The target was a DUF177 domain-containing protein from Acholeplasmataceae, and the sequence used may be just one domain of it. The site, approached here by a nanobody, spanned several helices, a short strand and the neighboring loops, mixing hydrophobic and charged side chains.

Target sequence: MKIETKLLESKTLIDNPIDLNYLINDAADIISLNDVNVKGTIYRKYDEVTFNLTVTLDVVQKCTYTLKPVTYPLTFDTEILFSNDLETYDYVPTDIIDLDEVIFAEILLHKEVNVYHESANPSDFQDPKETHPAFKSLKEKYKD

Starting nanobody: EVQLVESGGGLVQAGGSLRLSCVASGITEPSIQMAWYRQPPGNERDWVATIIFDYTKYADSVKGRFTVSRDNAKNTLYLQMNSLEPEDTATYYCWDYDYNIWGQGTLVTVSS

A model of the two together, with the target as the first chain:
């Protein structure tokens, strides 16, 4: 769903399911995103857009060692600011916001980096994908 | 067989600008998430900027000075660095989250 920022009202409520599986890249560790629901409010003030959302879904993700599917629930609240204010913004402003891509990006920032199938034995496999410091920083920033 | 190659580093005076490039080869479709990191001499690798699709995020130390972008047709990630400071001296690495791979790095030296 694409949003023209100039056409946004000052407040828009959303509470609906979305299908994000068409955005999944075969190289990525996500197999599927099931039952994605987005609830919250989109605010517009002049050239700023703020999203205040609760996202719920089930993530199906490749086990870090076996690549077998692991399903887990994910629920998070997020507040996203599109602004020209260099001290506060989360995203650079755009004339068109793709809500599907925004929510997918937020899921990537909140999902588990590594997941393990119950049959996995870490000692039998190569080193797992490391959590990079900046990846941790982004995840921690948005949790707070 | 996926590889990332950074380029565009070099020596620049404080207040100057550089544009770094990271070319991805061996990919079948554009990566969803890529990032720039830097490692100052003798220090740990620090996050600089991330791009997910066309949405960008920046470390506080570079906001307003650095811009990340990409050209999916060329499989190239860019970092435009303006108003460079001596503290920006580092080896800059691109990272592809989807494939979990790093480039070799490109050295940026900012002299006072």
């Amino acid at each position: 769903m694409k949003i023209e920022t100039k056409l946004l009202e000052s407040k828009t409520l959303i509470d609906n399911p979305i299908d994000l599986n068409y955005l999944i890249n075969d190289a990525a560790d996500i197999i599927s995103l099931n039952d994605v629901n987005v609830k919250g409010t989109i605010y517009r003030k002049y050239d700023e857009v703020t999203f205040n959302l609760t996202v719920t879904l089930d993530v199906v993700q490749k086990c870090t060692y076996t690549l077998k599917p692991v399903t887990y629930p994910l629920t998070f609240d997020t507040e996203i600011l599109f602004s020209n204010d260099l001290e506060t913004y989360d995203y650079v402003p755009t004339d068109i916001i793709d809500l599907d891509e925004v929510i997918f990006a937020e899921i990537l920032l909140h999902k588990e980096v590594n997941v393990y199938h119950e049959s996995a034995n870490p000692s039998d496999f190569q080193d797992p994908k490391e959590t990079h410091p900046a990846f941790k920083s982004l995840k921690e920033k948005y949790k707070d | 067989e996926v590889q990332l190659v950074e380029s565009g580093g070099g020596l620049v005076q404080a207040g100057g600008s550089l544009r770094l490039s990271c070319v991805a080869s061996g990919i079948t479709e554009p990566s969803i998430q890529m990032a720039w990191y830097r490692q100052p001499p003798g220090n740990e690798r620090d996050w600089v900027a991330t791009i997910i699709f066309d949405y960008t995020k920046y470390a506080d130390s570079v906001k307003g000075r650095f811009t990340v972008s990409r050209d999916n047709a060329k499989n190239t990630l860019y970092l435009q660095m303006n108003s460079l400071e001596p503290e920006d001296t580092a080896t800059y690495y691109c990272w592809d989250y989807d494939y979990n791979i790093w480039g070799q790095g490109t050295l940026v030296t900012v002299s006072s």

All structures and outcomes were computed with a model, and none was measured. Numbering runs sequentially along each chain, without an antibody scheme. Each mutant was built on the running best and compared with it.

The first mutant changed the nanobody's Ile52 to Val and Asp98 to Tyr. Ile52, in CDR2, had rested on the target's Ala105 and Leu109, while Asp98, in CDR3, hydrogen-bonded to its Asn25. Computed binding went down. The model could not place the nanobody reliably, and neither swap could be blamed alone.

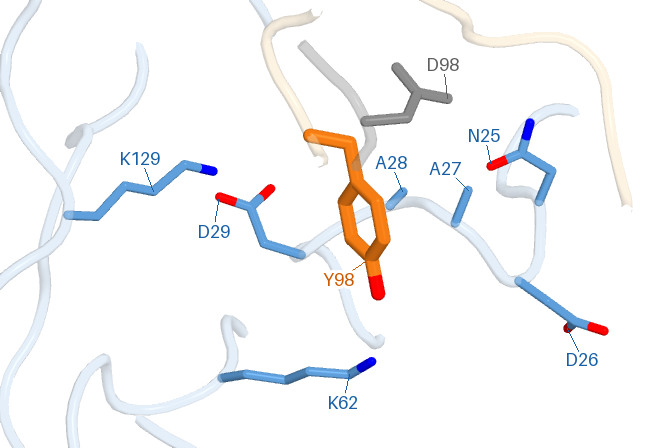
Asp98 to Tyr near the target's Asn25 to Asp29, with the old side chain gray, the new one orange and target residues blue. In every panel, a dashed line is a polar contact in that particular model; some don't hold up in repeat predictions, and the text doesn't count them.

Next came Asn100 to Asp, at a CDR3 position lying against the target's Lys129. The calculation saw essentially no difference. Asp kept that contact, and putting a negative charge beside the lysine brought no evident gain.

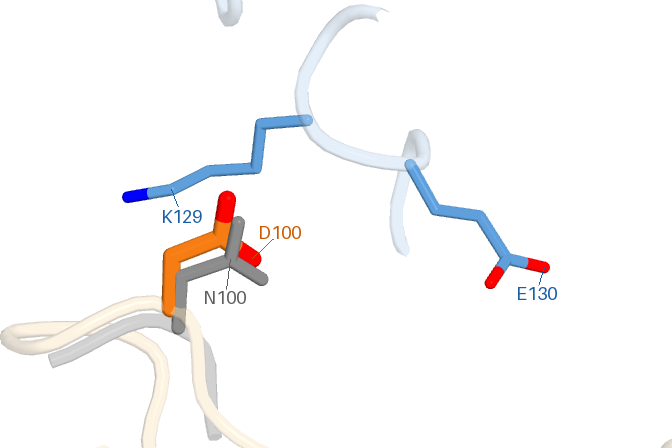
Asn100 to Asp beside the target's Lys129 and Glu130.

In CDR1, Glu29 to His was paired with Ile32 to Asn. Glu29 had touched the target's Asn25 and bonded to the backbone of Asp26, close to that residue's like charge; Ile32 had contacted Asn25 and Phe104. The mutant was inferior by the score. No dependable pose emerged, though losing a hydrophobic partner for the target's Phe104 may have outweighed any relief of repulsion.

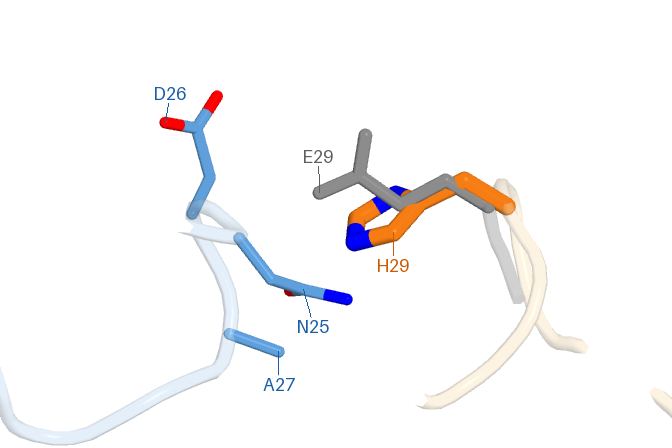
Glu29 to His, overlaid on the earlier pose, with the target's Asn25, Asp26 and Ala27.

Thr56 to Gly was tried with Tyr97 to Phe. Thr56, in CDR2, had only grazed the target's Asp90 and Tyr91, whereas Tyr97, in CDR3, hydrogen-bonded to its Asp29 and Lys111. Predicted binding stayed about level. The pose shifted and Phe97 just brushed Lys111, suggesting that the hydroxyl's bonds were dispensable.

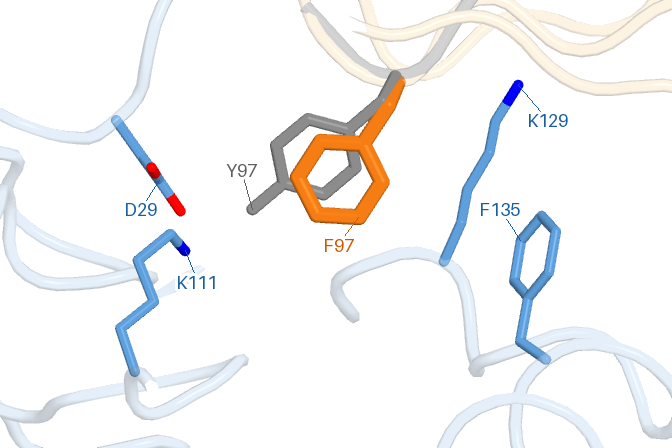
Tyr97 to Phe among the target's Asp29, Lys111, Lys129 and Phe135.

Another mutant combined Phe53 to Val with Asn100 to Glu. Phe53, in CDR2, had nestled against the target's Leu23, Glu101 and Phe104, and Asn100 against its Lys129. The calculation strongly disfavored the pair and gave no trustworthy arrangement. Valine was plausibly too short to cover that patch, although the Glu swap was not tested separately.

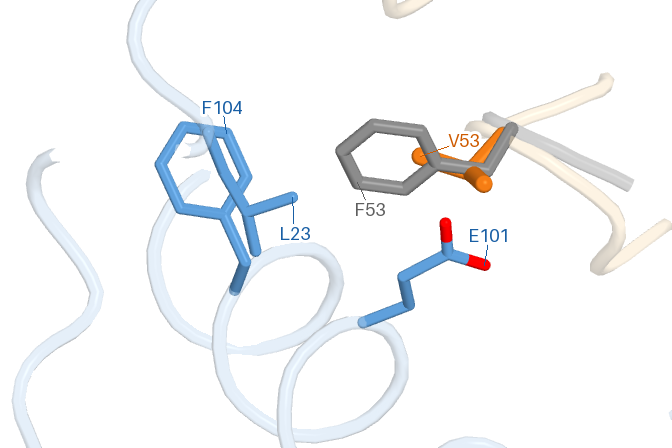
Phe53 to Val, overlaid on the earlier pose, with the target's Leu23, Glu101 and Phe104.

Ile52 to Asn, made alone, altered the side chain resting on the target's Ala105 and Leu109. By the model, this mutant was far less likely to bind. It had no settled pose, probably because a polar amide is a poor partner for a nonpolar helix face.

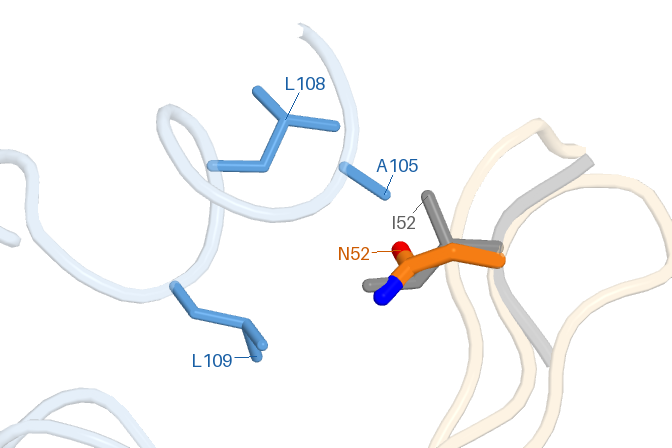
Ile52 to Asn facing the target's Ala105, Leu108 and Leu109.

Tyr97 to Phe then returned alongside Tyr58 to Arg in CDR2. Tyr97 had its bonds to the target's Asp29 and Lys111, while Tyr58 scarcely reached its Tyr89. Computed binding hardly moved. Arg58 bonded to the backbone of the target's Leu86 and Phe97 lay against Asp29 and Lys111, but CDR1 lost contacts with Asn25, so gains and losses may have canceled.

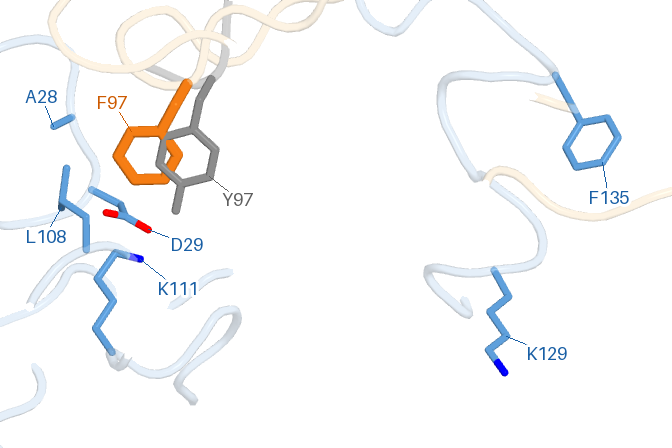
Tyr97 to Phe with the target's Asp29, Leu108, Lys111 and Phe135.

Two CDR2 swaps followed, Tyr55 to Leu and Lys57 to Arg. Tyr55 had contacted the target's Phe82, Tyr91, Glu101 and Val102 and bonded to the backbone of the target's own Asp98. Lys57 had formed a salt bridge with its Asp90. This mutant was superior by the score and became the running best. Leu55 retained the target's Tyr91 and Val102, while Arg57 kept the bridge and added packing on Asp90 and Tyr91. A more compact side chain and a broader charged group may both have fitted better.

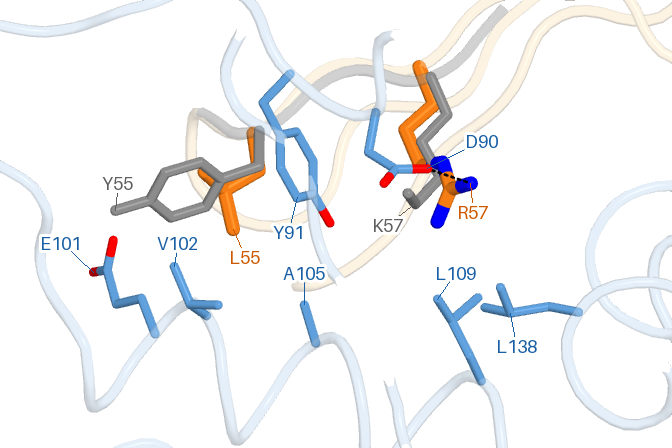
Tyr55 to Leu and Lys57 to Arg near the target's Asp90, Tyr91 and Val102.

On that background, Ile32 to Val was combined with Leu55 to Met. Ile32 had touched the target's Ile24, Asn25 and Phe104, and Leu55 its Tyr91 and Val102. Computed binding fell. Val32 held only Phe104 and Met55 only Tyr91, so thinner packing at either position could have been responsible.

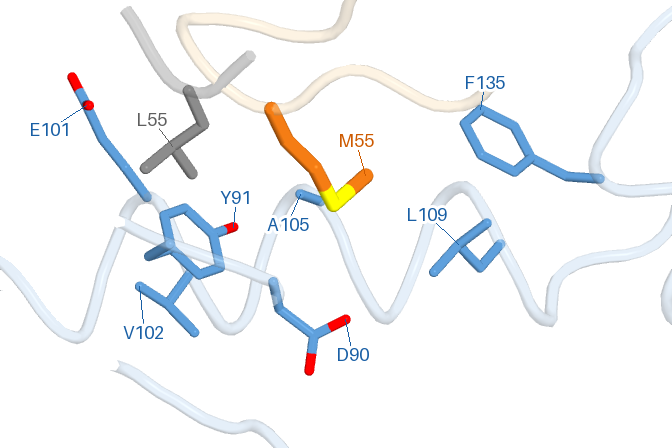
Leu55 to Met near the target's Tyr91, Val102 and Ala105.

Phe53 to Tyr added a single hydroxyl to the ring that sat on the target's Leu23, Glu101 and Phe104. The result was far inferior by the score. The model found no reliable placement; presumably the spot lacked room or a bonding partner for the hydroxyl.

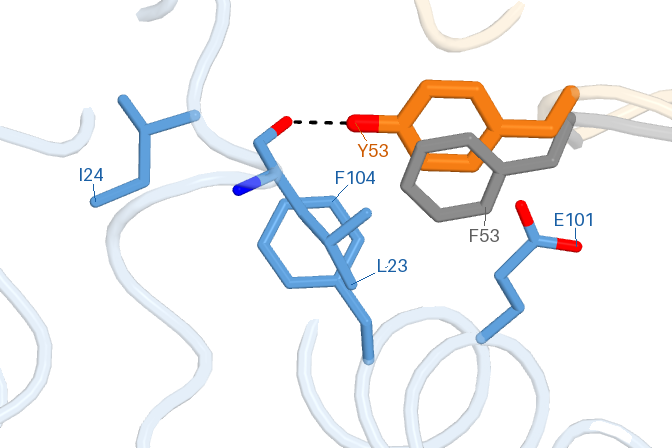
Phe53 to Tyr with the target's Leu23, Ile24, Glu101 and Phe104.

In CDR3, Tyr97 to Asn came with Tyr99 to Ser. The two tyrosines had engaged the target's Asp29 and Lys111, and its Ala27, respectively. The model rated this mutant less likely to bind. Neither small polar replacement kept a steady contact. Since Phe had been tolerated at 97, the rings' bulk was probably what was missed.

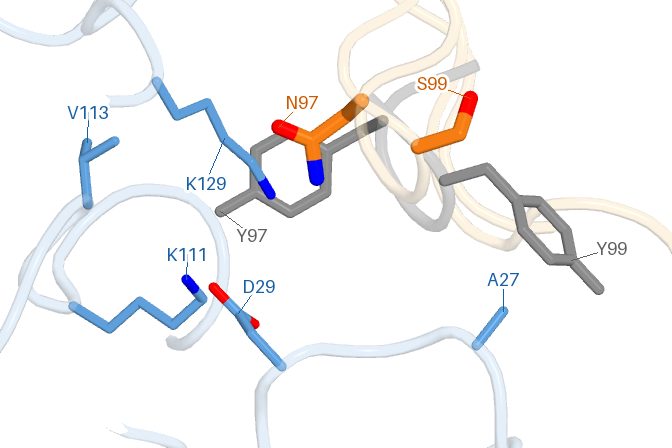
Tyr97 to Asn and Tyr99 to Ser near the target's Ala27, Asp29 and Lys111.

Gln33 to Trp changed a CDR1 residue that had only skimmed the target's Leu108 and Phe135. The calculation favored it, making it the running best. Trp33 packed against the target's Leu108, Leu109, Phe135 and Leu138. The large indole apparently filled a hydrophobic patch that glutamine had left mostly uncovered.

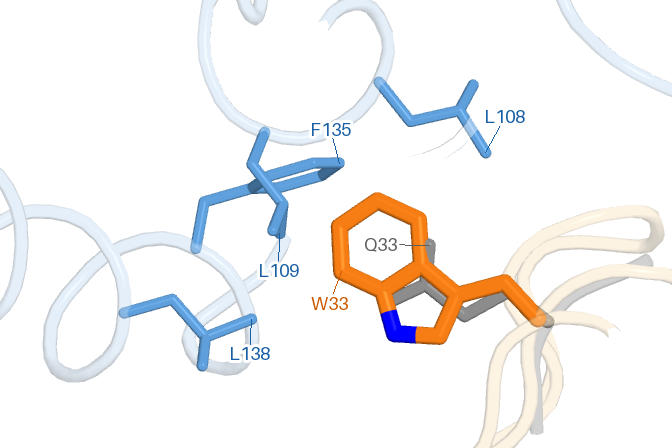
Gln33 to Trp among the target's Leu108, Leu109, Phe135 and Leu138.

With Trp33 in place, Tyr97 to Gln was paired with Asp98 to Ile. Tyr97 now leaned on the target's Leu108 and Phe135 besides bonding to Asp29 and Lys111, and Asp98 bonded to its Asn25 and touched Ala28. Computed binding dropped sharply. Gln97 had no lasting contact and Ile98 reached only the target's Ala27. This again suggested a need for a ring at 97, though Ile98 may have contributed.

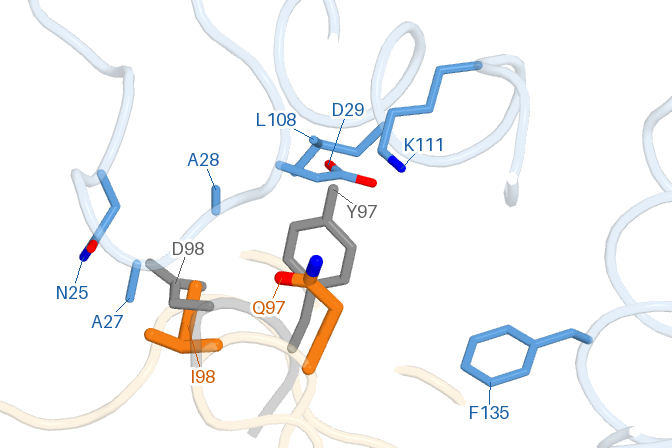
Tyr97 to Gln and Asp98 to Ile near the target's Asn25, Ala27, Leu108 and Phe135.

The next mutant carried Pro30 to Asn and Asp98 to Met. Pro30, in CDR1, had lightly touched the target's Asn25, to which Asp98 was hydrogen-bonded. It was heavily disfavored by the calculation. Asn30 made no stable contact, while Met98 lay against the target's Asn25 and Ala27. The contacts explained little, but proline may have been holding CDR1 in shape.

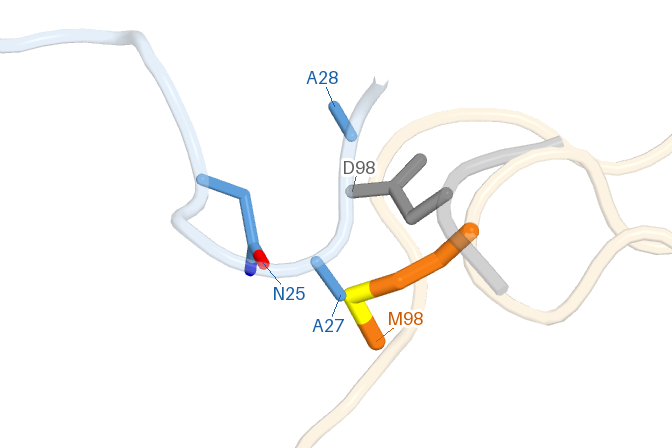
Asp98 to Met beside the target's Asn25, Ala27 and Ala28.

Leu55 to Phe put a ring where leucine had met the target's Tyr91 and Val102. This mutant was inferior by the score. Phe55 added the target's Phe82 and Glu101, much like the original tyrosine, but the nanobody's Lys63 lost a bond to the backbone of the target's Tyr89. The ring may have kept the neighboring segment from seating closely, despite touching more itself.

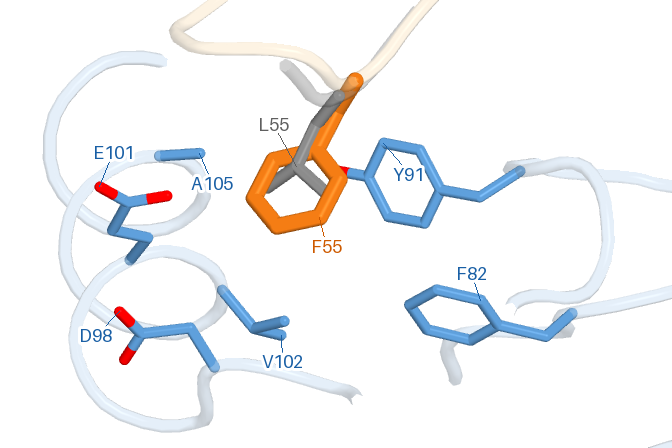
Leu55 to Phe among the target's Phe82, Tyr91, Glu101 and Val102.

Tyr58 to Arg and Asp98 to Met were then tried together. Tyr58 had been at the fringe of the target's Tyr89, and Asp98 had contacted its Asn25 and Ala28. Computed binding went up, and this became the running best. Arg58 bonded to the backbone of the target's Leu86 and packed on Tyr89, while Met98 stretched along Asp26, Ala27 and Ala28. Removing a negative charge beside that acidic loop may have helped, but neither swap was isolated. The result also cast suspicion on Pro30 to Asn in the earlier Met98 mutant.

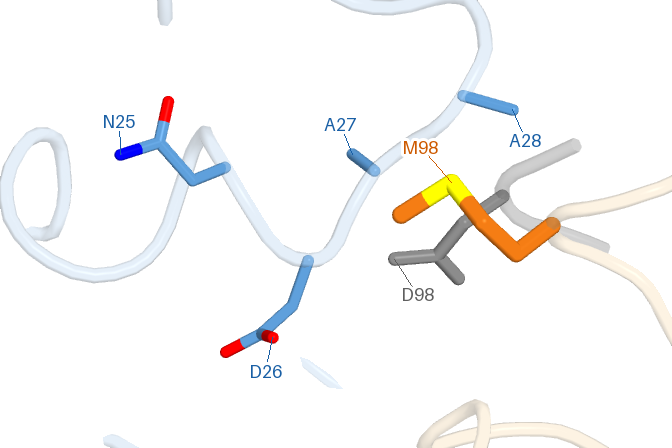
Asp98 to Met along the target's Asn25, Asp26, Ala27 and Ala28.

Leu55 to Phe was revisited with Arg57 to Lys. Leu55 now touched the target's Asp90, Tyr91 and Ala105, while Arg57 formed salt bridges with its Asp90 and Glu106 and packed on Leu109. By the model, the mutant was much less likely to bind. Lys57 kept both bridges, and Phe55 again reached the target's Phe82 and Glu101, while the nanobody's Asp54 lost contact with Tyr91. The ring probably hurt again, and the larger drop hinted that arginine offered more than charge.

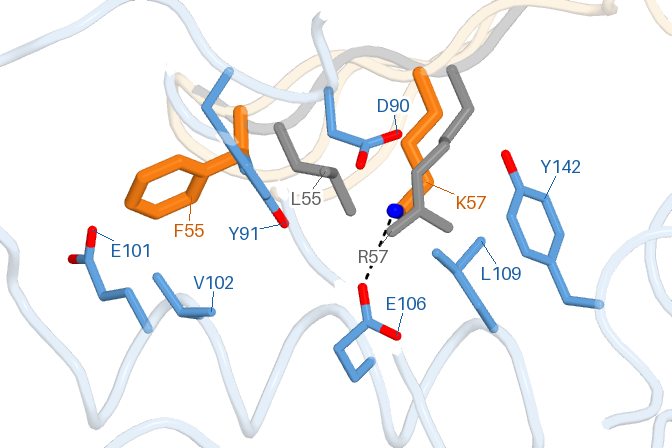
Leu55 to Phe and Arg57 to Lys near the target's Asp90, Tyr91, Glu101 and Glu106.

The overall best carried Gln33 to Trp, Tyr55 to Leu, Lys57 to Arg, Tyr58 to Arg and Asp98 to Met. It was far superior to the start by the score, with a confidently predicted interface.

Final nanobody: EVQLVESGGGLVQAGGSLRLSCVASGITEPSIWMAWYRQPPGNERDWVATIIFDLTRRADSVKGRFTVSRDNAKNTLYLQMNSLEPEDTATYYCWDYMYNIWGQGTLVTVSS

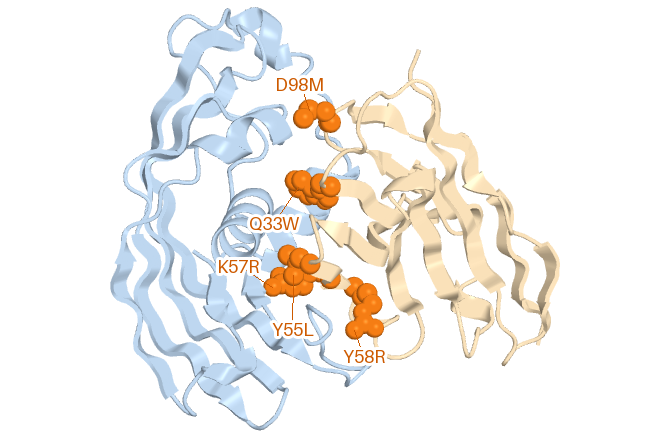
The final complex, with the target pale blue, the nanobody pale orange and side chains differing from the start as orange spheres.

For this target, the predictions favored hydrophobic cover over its helices: the nanobody's Trp33 on the target's Leu108, Phe135 and Leu138, Ile52 on Ala105 and Leu109, and Phe53 and Ile32 on Phe104. They also favored leucine at nanobody position 55 and an aromatic ring at 97, with or without a hydroxyl. Around the edges, the preferred combination placed Arg57 between the target's Asp90 and Glu106, Arg58 at its Leu86 backbone and Met98 along its Asp26 to Ala28, though these were only tested in pairs.

The clearest things to avoid, by the model, were a polar amide at nanobody position 52, a hydroxyl on Phe53 and a ring at 55. On weaker evidence from paired swaps, the predictions also argued against shrinking Ile32 or Phe53, replacing Pro30, or putting a nonaromatic polar residue at 97.